Student: The target is the PpiC domain of the foldase PrsA from Lactococcus lactis subsp. cremoris: QPKVTVQHILTSDEDTAKQVISDLAAGKDFAMLAKTDSIDTATKDNGGKISFELNNKTLDATFKDAAYKLKNGDYTQTPVKVTDGYEVIKMIN

The starting binder is this nanobody: QLQLVESGGGLVQAGGSMRLSCAASRNIEGYTMGWHRQAPGKQRELVAKIIATSTKYADSVKGRFTISRDNTKNTVYLQMNSLKVEDTAVYYCAASRPLMNQTYWGQGTQVTVSS

Folding the sequences together gives this model.
């Protein structure tokens, strides 16, 4: 199974995720936004990085599906609703 | 294995207050912590959750209940004020990591609100 690495930012509300997407479109650095805006303390200080295989069964399926559809360097253009809030995801490789 | 043990439940009169505690068997930093409740004949429902410093509450408890955490004691609290008979339920502590499917549950503590 191919392994993907993404950066992600988890927010508690949709408007915050939309602001993150707007900041990314304005050229702000994903890793800095993860540090300031992400509520996922496990990844926020490492650029929001998480790696997984597509057949991973312990990660949120909606998150995996959204990540898999991205081309390298692309990020989600709308917030992705997950169990704990809203995700902004950028494909690294 | 993360183990969760609730305490602080019991009988309280309507209008009263009660604080629930949830002791975790290891460091809870990085976990989504929450309180759920299940009244007789109803589905278990989220009452409150906390991720880092961000909190979310069910509409039915907003303004009356406060979730908080003390990472130095690996403990999560639910302060319940202005209790109503409708708050009667078994209250469960829950823990999960963001984006993970695994949820750890305590055994529950009964809260009974009498009129």
């Amino acid at each position: 199974q191919p392994k993907v690495t993404v950066q992600h930012i988890l927010t508690s509300d949709e408007d915050t995720a939309k602001q993150v997407i707007s900041d990314l479109a304005a050229g702000k650095d994903f890793a800095m936004l993860a540090k300031t805006d992400s509520i996922d303390t496990a990844t926020k200080d490492n650029g929001g990085k998480i790696s997984f295989e597509l057949n991973n069964k312990t990660l949120d399926a909606t998150f995996k599906d959204a990540a898999y559809k991205l081309k390298n360097g692309d990020y989600t253009q709308t917030p992705v609703k997950v169990t704990d809030g809203y995700e902004v995801i950028k494909m690294i490789n | 294995q993360l183990q969760l043990v609730e305490s602080g439940g019991g009988l309280v009169q309507a209008g009263g207050s009660m604080r629930l505690s949830c002791a975790a068997s290891r460091n809870i930093e990085g976990y989504t912590m929450g309180w759920h409740r299940q009244a007789p004949g109803k589905q278990r429902e989220l009452v409150a959750k906390i991720i880092a410093t961000s909190t979310k509450y069910a509409d039915s408890v907003k303004g009356r209940f406060t979730i908080s955490r003390d990472n130095t004691k690996n403990t999560v609290y639910l302060q319940m004020n202005s209790l109503k008979v409708e708050d009667t339920a078994v209250y469960y502590c829950a823990a999960s990591r963001p984006l993970m499917n695994q949820t750890y549950w305590g055994q529950g503590t009964q809260v009974t609100v009498s009129s």

Where do they meet?

Tutor: Mostly at target loops. Numbering runs sequentially along each chain, not by an antibody scheme. Binder T32 in CDR1 and K49 in CDR2 engage target D84, while binder I51 and S54 meet target I39 and S12. Binder CDR3 residues 98 to 101 cover the target's K57 to D60 loop and reach its H8, L10, F63 and E87. All structures and binding outcomes here are computer predictions, not measurements.

Student: Would N101I disrupt binding to the target?

Tutor: No, it greatly enhances predicted binding, and this design becomes the incumbent. Isoleucine gives up asparagine's hydrogen bond to the target's K57 backbone but keeps the backbone bond and packing with target T58. A nonpolar side chain probably suits that surface better.

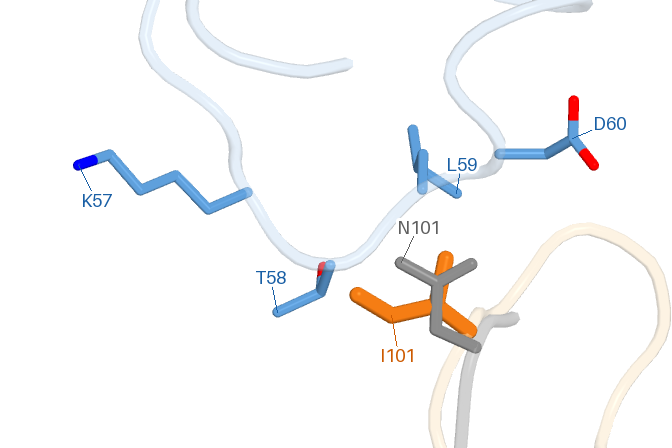
N101I beside target K57 to D60, with the old side chain gray, the new one orange and target residues blue. Here and below, any dashes link polar atoms that lie close in one sampled model; the discussion ignores those that don't recur across predictions.

Student: Does T32H+S54H do anything to binding at all?

Tutor: Yes, it is predicted to weaken it sharply. In the incumbent, T32 hydrogen-bonds to target D84 and S54 grazes target S12. The bulkier histidines may not fit, but the variant has no reliable pose to confirm that.

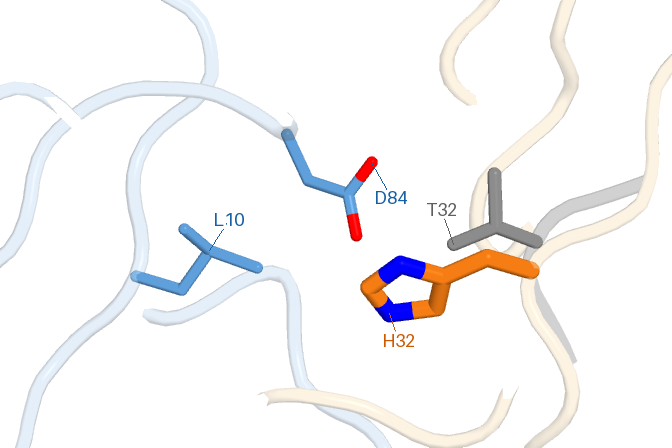
T32H near target L10 and D84.

Student: Does the T32N+I101H variant enhance binding?

Tutor: No, it greatly reduces predicted binding. It replaces side chains resting on target D84 and T58, and the binder's placement becomes uncertain. Either substitution could be responsible.

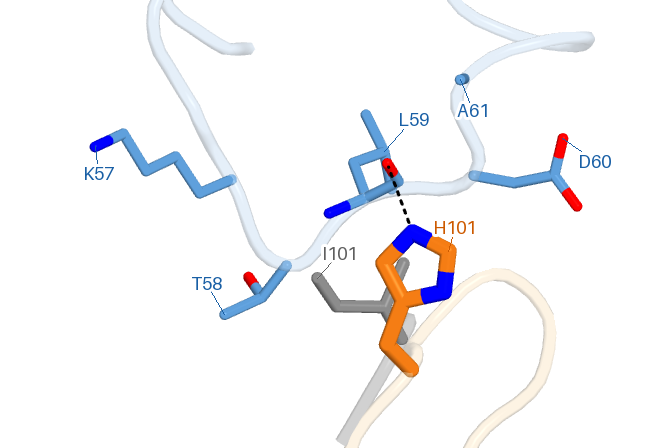
I101H beside target K57 to A61.

Student: What is the binding consequence of T32P+P98N?

Tutor: Decline, predicted to be large, with no trustworthy pose. Proline lacks the hydroxyl that threonine can offer target D84, and asparagine replaces a ring lying against target L10 and D40. Both might also reshape their loops.

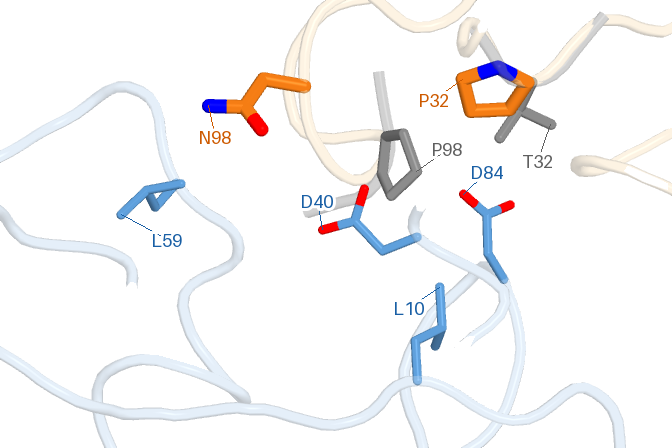
T32P+P98N laid onto the incumbent's pose, near target L10, D40, L59 and D84.

Student: Would K49V disrupt binding?

Tutor: Yes, modelled binding is severely disrupted. Lysine forms a salt bridge with target D84 and a hydrogen bond to the target's T83 backbone. Short, uncharged valine makes no lasting contact, which likely explains the loss.

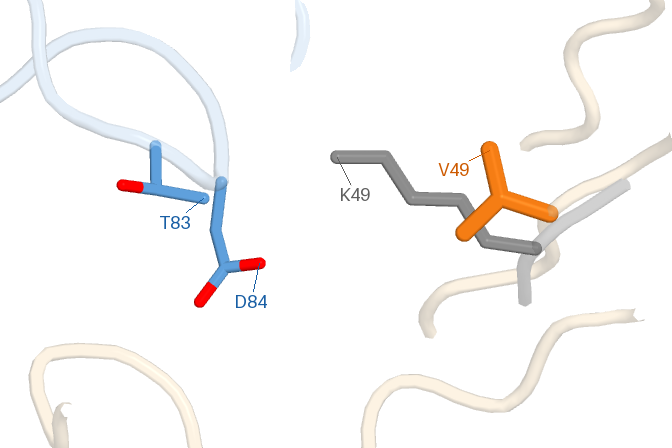
K49V beside target T83 and D84.

Student: Does G30T+P98Y affect binding at all?

Tutor: Yes, expected binding is much weaker. Binder G30 only brushes target T41, while the compact P98 sits against target L10 and D40. Larger residues could crowd either spot, though the resulting pose is too uncertain to tell.

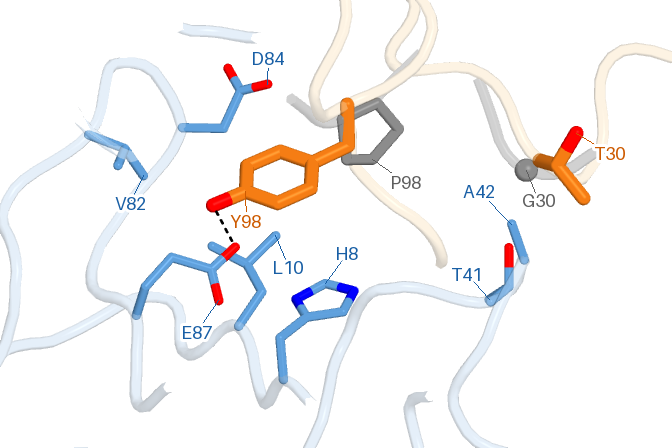
G30T+P98Y near target H8, L10, T41, A42 and D84.

Student: Does the K49N variant enhance binding?

Tutor: No, it reduces predicted binding, though less drastically than valine. Asparagine also loses the contacts with target T83 and D84. Polarity alone seems insufficient, so lysine's reach and positive charge probably matter.

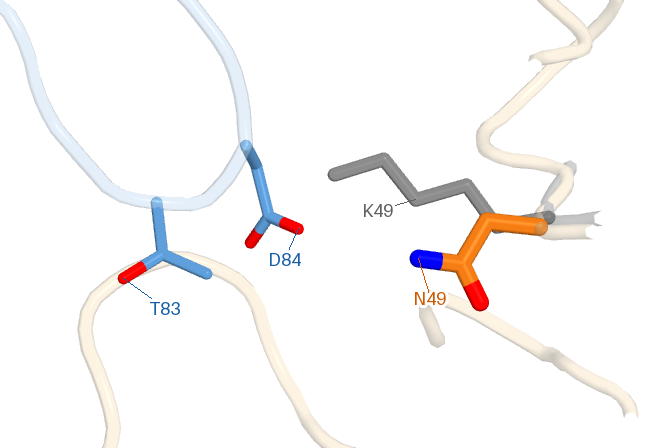
K49N beside target T83 and D84.

Student: Describe the binding consequence of L99M+I101H.

Tutor: Decline, and a steep one by prediction. Binder L99 nestles among target H8, F63 and E87, and I101 rests on target T58. Flexible methionine and polar histidine may fit these sites poorly, but no dependable pose emerges, and their effects cannot be separated.

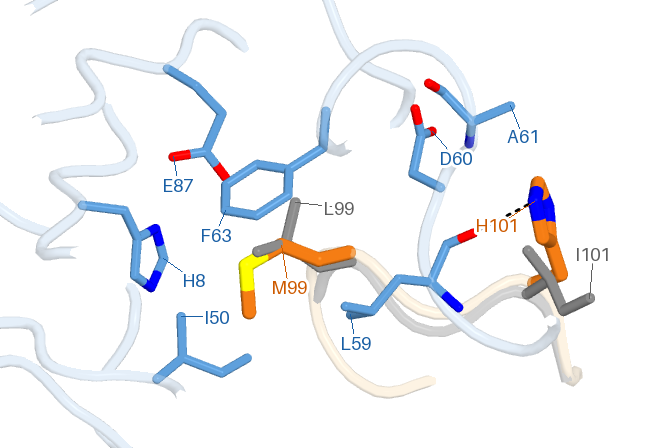
L99M+I101H near target H8, L59, D60, F63 and E87.

Student: Would L99W disrupt binding?

Tutor: Yes, predicted binding is badly disrupted, and the binder cannot be placed with confidence. Tryptophan is probably too large for the target pocket that leucine occupies between H8, F63 and E87.

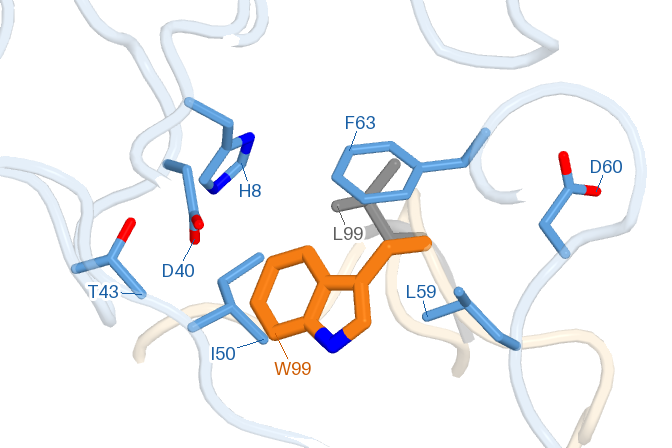
L99W near target H8, I50, L59 and F63.

Student: Does L99F do anything to binding?

Tutor: Yes, it weakens predicted binding, though less than tryptophan. Phenylalanine keeps the backbone bond to target D60 and contact with target H8 and F63, but trades the target's E87 for its I50 and L59. Binder G30 and I101 also gain contacts, with target T41 and D60 respectively. Added contact is no guarantee of improvement: leucine's shape apparently fits better.

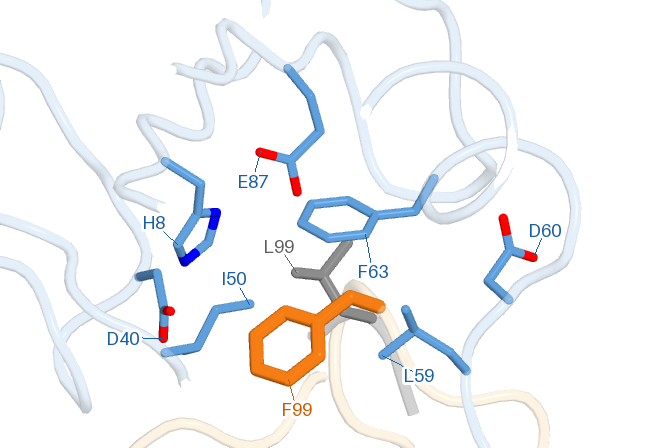
L99F among target H8, I50, L59, F63 and E87.

Student: Does the T32P+P98Q variant enhance binding?

Tutor: No, computed binding falls sharply, leaving no credible pose. As with T32P+P98N, the binder's partners for target D84 and L10 change together, so neither substitution can take the blame alone.

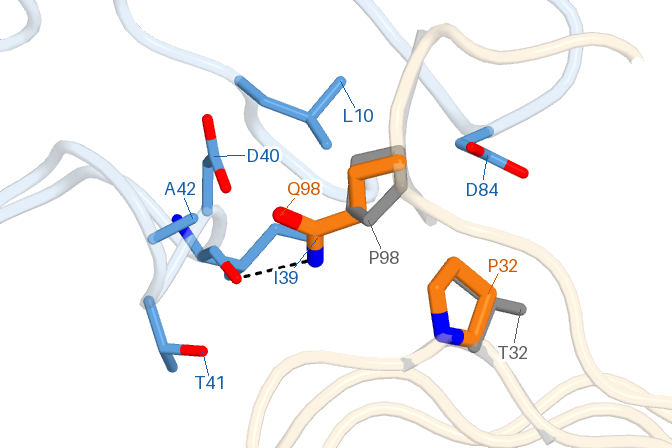
T32P+P98Q near target L10, D40 and D84.

Student: What verdict describes the effect of I51W+P98Y?

Tutor: Decline, expected to be severe. The incumbent's I51 lies against target I39, and its P98 against target L10 and D40. Two big aromatics may overfill that surface, although the variant's geometry is unresolved.

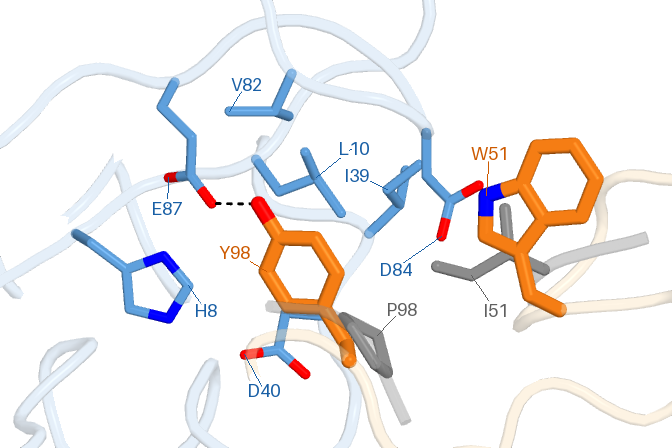
I51W+P98Y near target L10, I39, D40 and D84.

Student: Would I51V+M100F disrupt binding?

Tutor: No, it enhances predicted binding, and both substitutions join N101I in the incumbent. The smaller V51 keeps contact with target I39 and also meets target D84. Binder F100 covers target T58 and L59 as methionine does, perhaps more snugly with its rigid ring. Either could supply the gain.

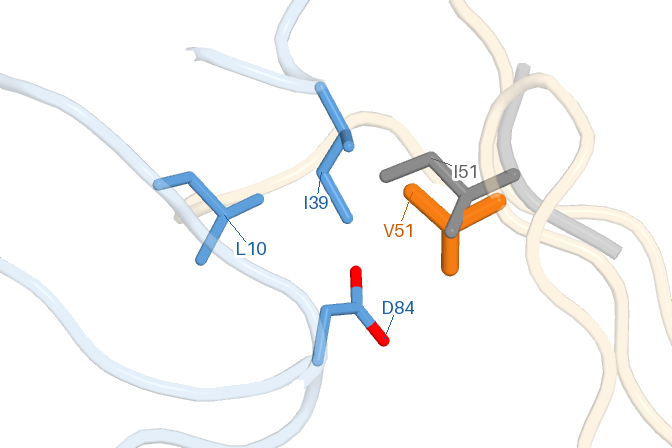
I51V near target L10, I39 and D84.

Student: Does E29Y+L99Q do anything to binding?

Tutor: Yes, it greatly weakens modelled binding, and the pose becomes unreliable. Binder E29 hardly reaches target T41, whereas L99 sits against target H8, F63 and E87. I suspect the polar amide in that pocket, but this pair does not isolate it.

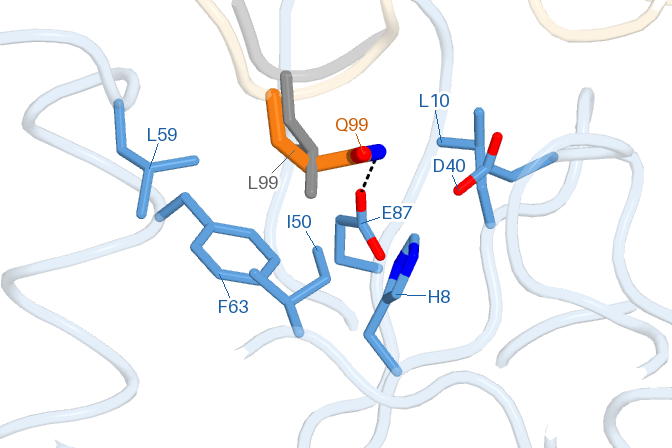
L99Q near target H8, L59, F63 and E87.

Student: Does the E29H+F100S variant enhance binding?

Tutor: No, it strongly reduces predicted binding. Histidine, like glutamate, only skims target T41. Serine gains a hydrogen bond to the target's T58 backbone but loses the ring's packing against target T58 and L59, probably a poor exchange.

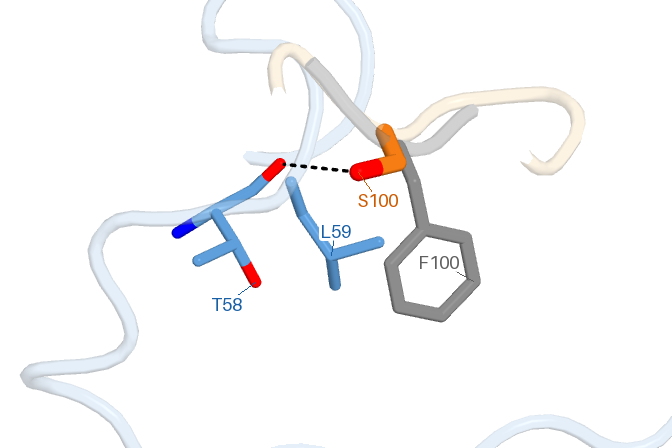
F100S beside target T58 and L59.

Student: Give me a verdict on the binding consequence of G30H+S54V.

Tutor: Improvement, by prediction, so both are carried into the incumbent. Where glycine merely grazes target T41, histidine hydrogen-bonds to it and to the target's A42 backbone, and lies against both. Valine turns a glancing contact with target S12 into packing. Both plausibly fill unused space, though their shares are unknown.

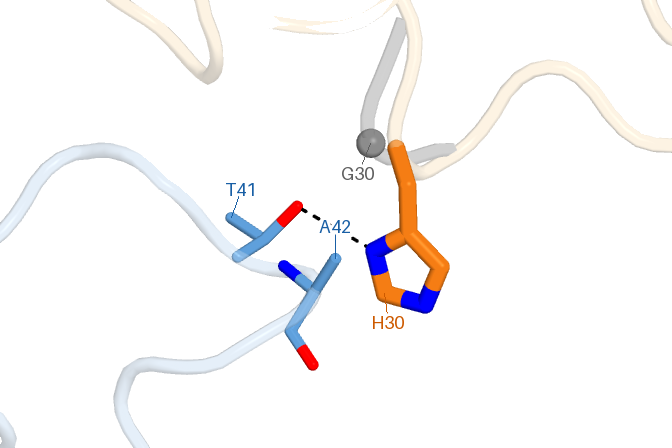
G30H beside target T41 and A42.

Student: Would K56S+F100S disrupt binding?

Tutor: Yes, predicted binding is disrupted. Binder position 56 loses its hydrogen bond to the target's S12 backbone, and S100 scarcely reaches target T58. Binder P98 also shifts from target L10 to D40. Both designs containing F100S decline, which suggests the ring matters, though neither tests it alone.

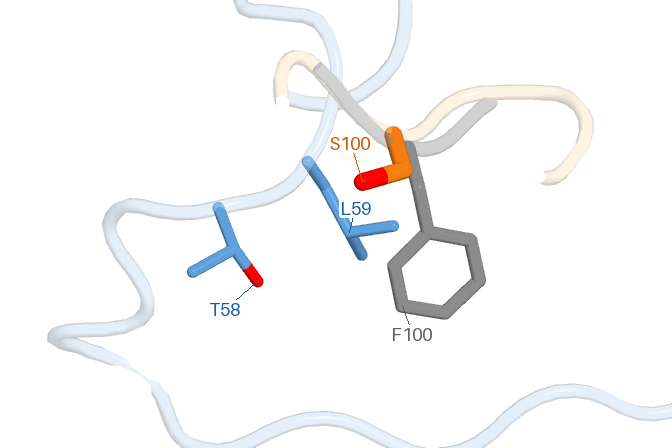
F100S near target T58 and L59.

Student: Does V51M do anything to binding at all?

Tutor: Yes, it weakens computed binding. Methionine touches target I39 and D84 just as valine does, and binder P98 gains contact with target D40, so the contacts do not explain the decline. A compact, branched side chain may be easier to hold in place.

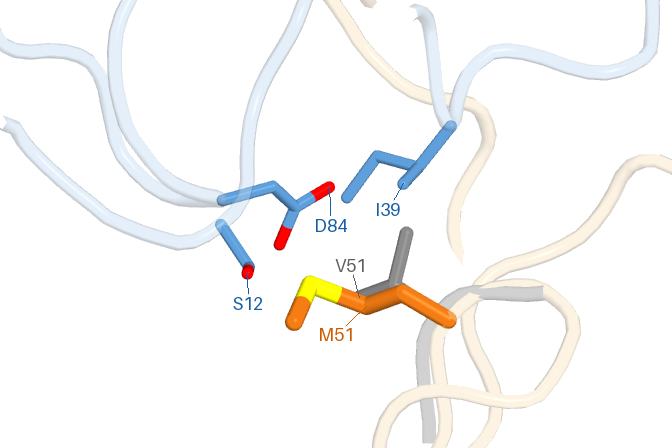
V51M near target S12, I39 and D84.

Student: Which design ranks best overall?

Tutor: G30H+I51V+S54V+M100F+N101I, which has a confidently modelled interface and is predicted to bind far better than the start: QLQLVESGGGLVQAGGSMRLSCAASRNIEHYTMGWHRQAPGKQRELVAKIVATVTKYADSVKGRFTISRDNTKNTVYLQMNSLKVEDTAVYYCAASRPLFIQTYWGQGTQVTVSS

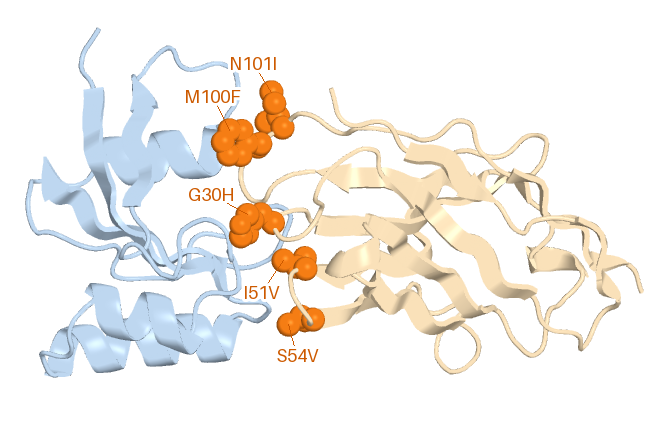
The whole final complex, with the target pale blue, the binder pale orange and side chains that differ from the start as orange spheres.

Student: So what does this target want from a binder?

Tutor: The predictions favor a nonpolar CDR3 stretch whose backbone hydrogen-bonds to target T58 and D60. That means leucine at binder position 99 for the target's H8, F63 and E87 pocket, isoleucine at 101, and probably phenylalanine at 100. They also favor a long, positive lysine at binder position 49, facing target D84.

On evidence mostly from paired substitutions, they favor binder T32 hydrogen-bonding to target D84, H30 against target T41 and A42, compact V51 and P98 against target I39 and L10, and V54 and K56 beside target S12. On the binder, they argue against aromatics at 99, short neutral residues at 49 and methionine at 51, and less certainly against shrinking F100 or replacing T32 or P98.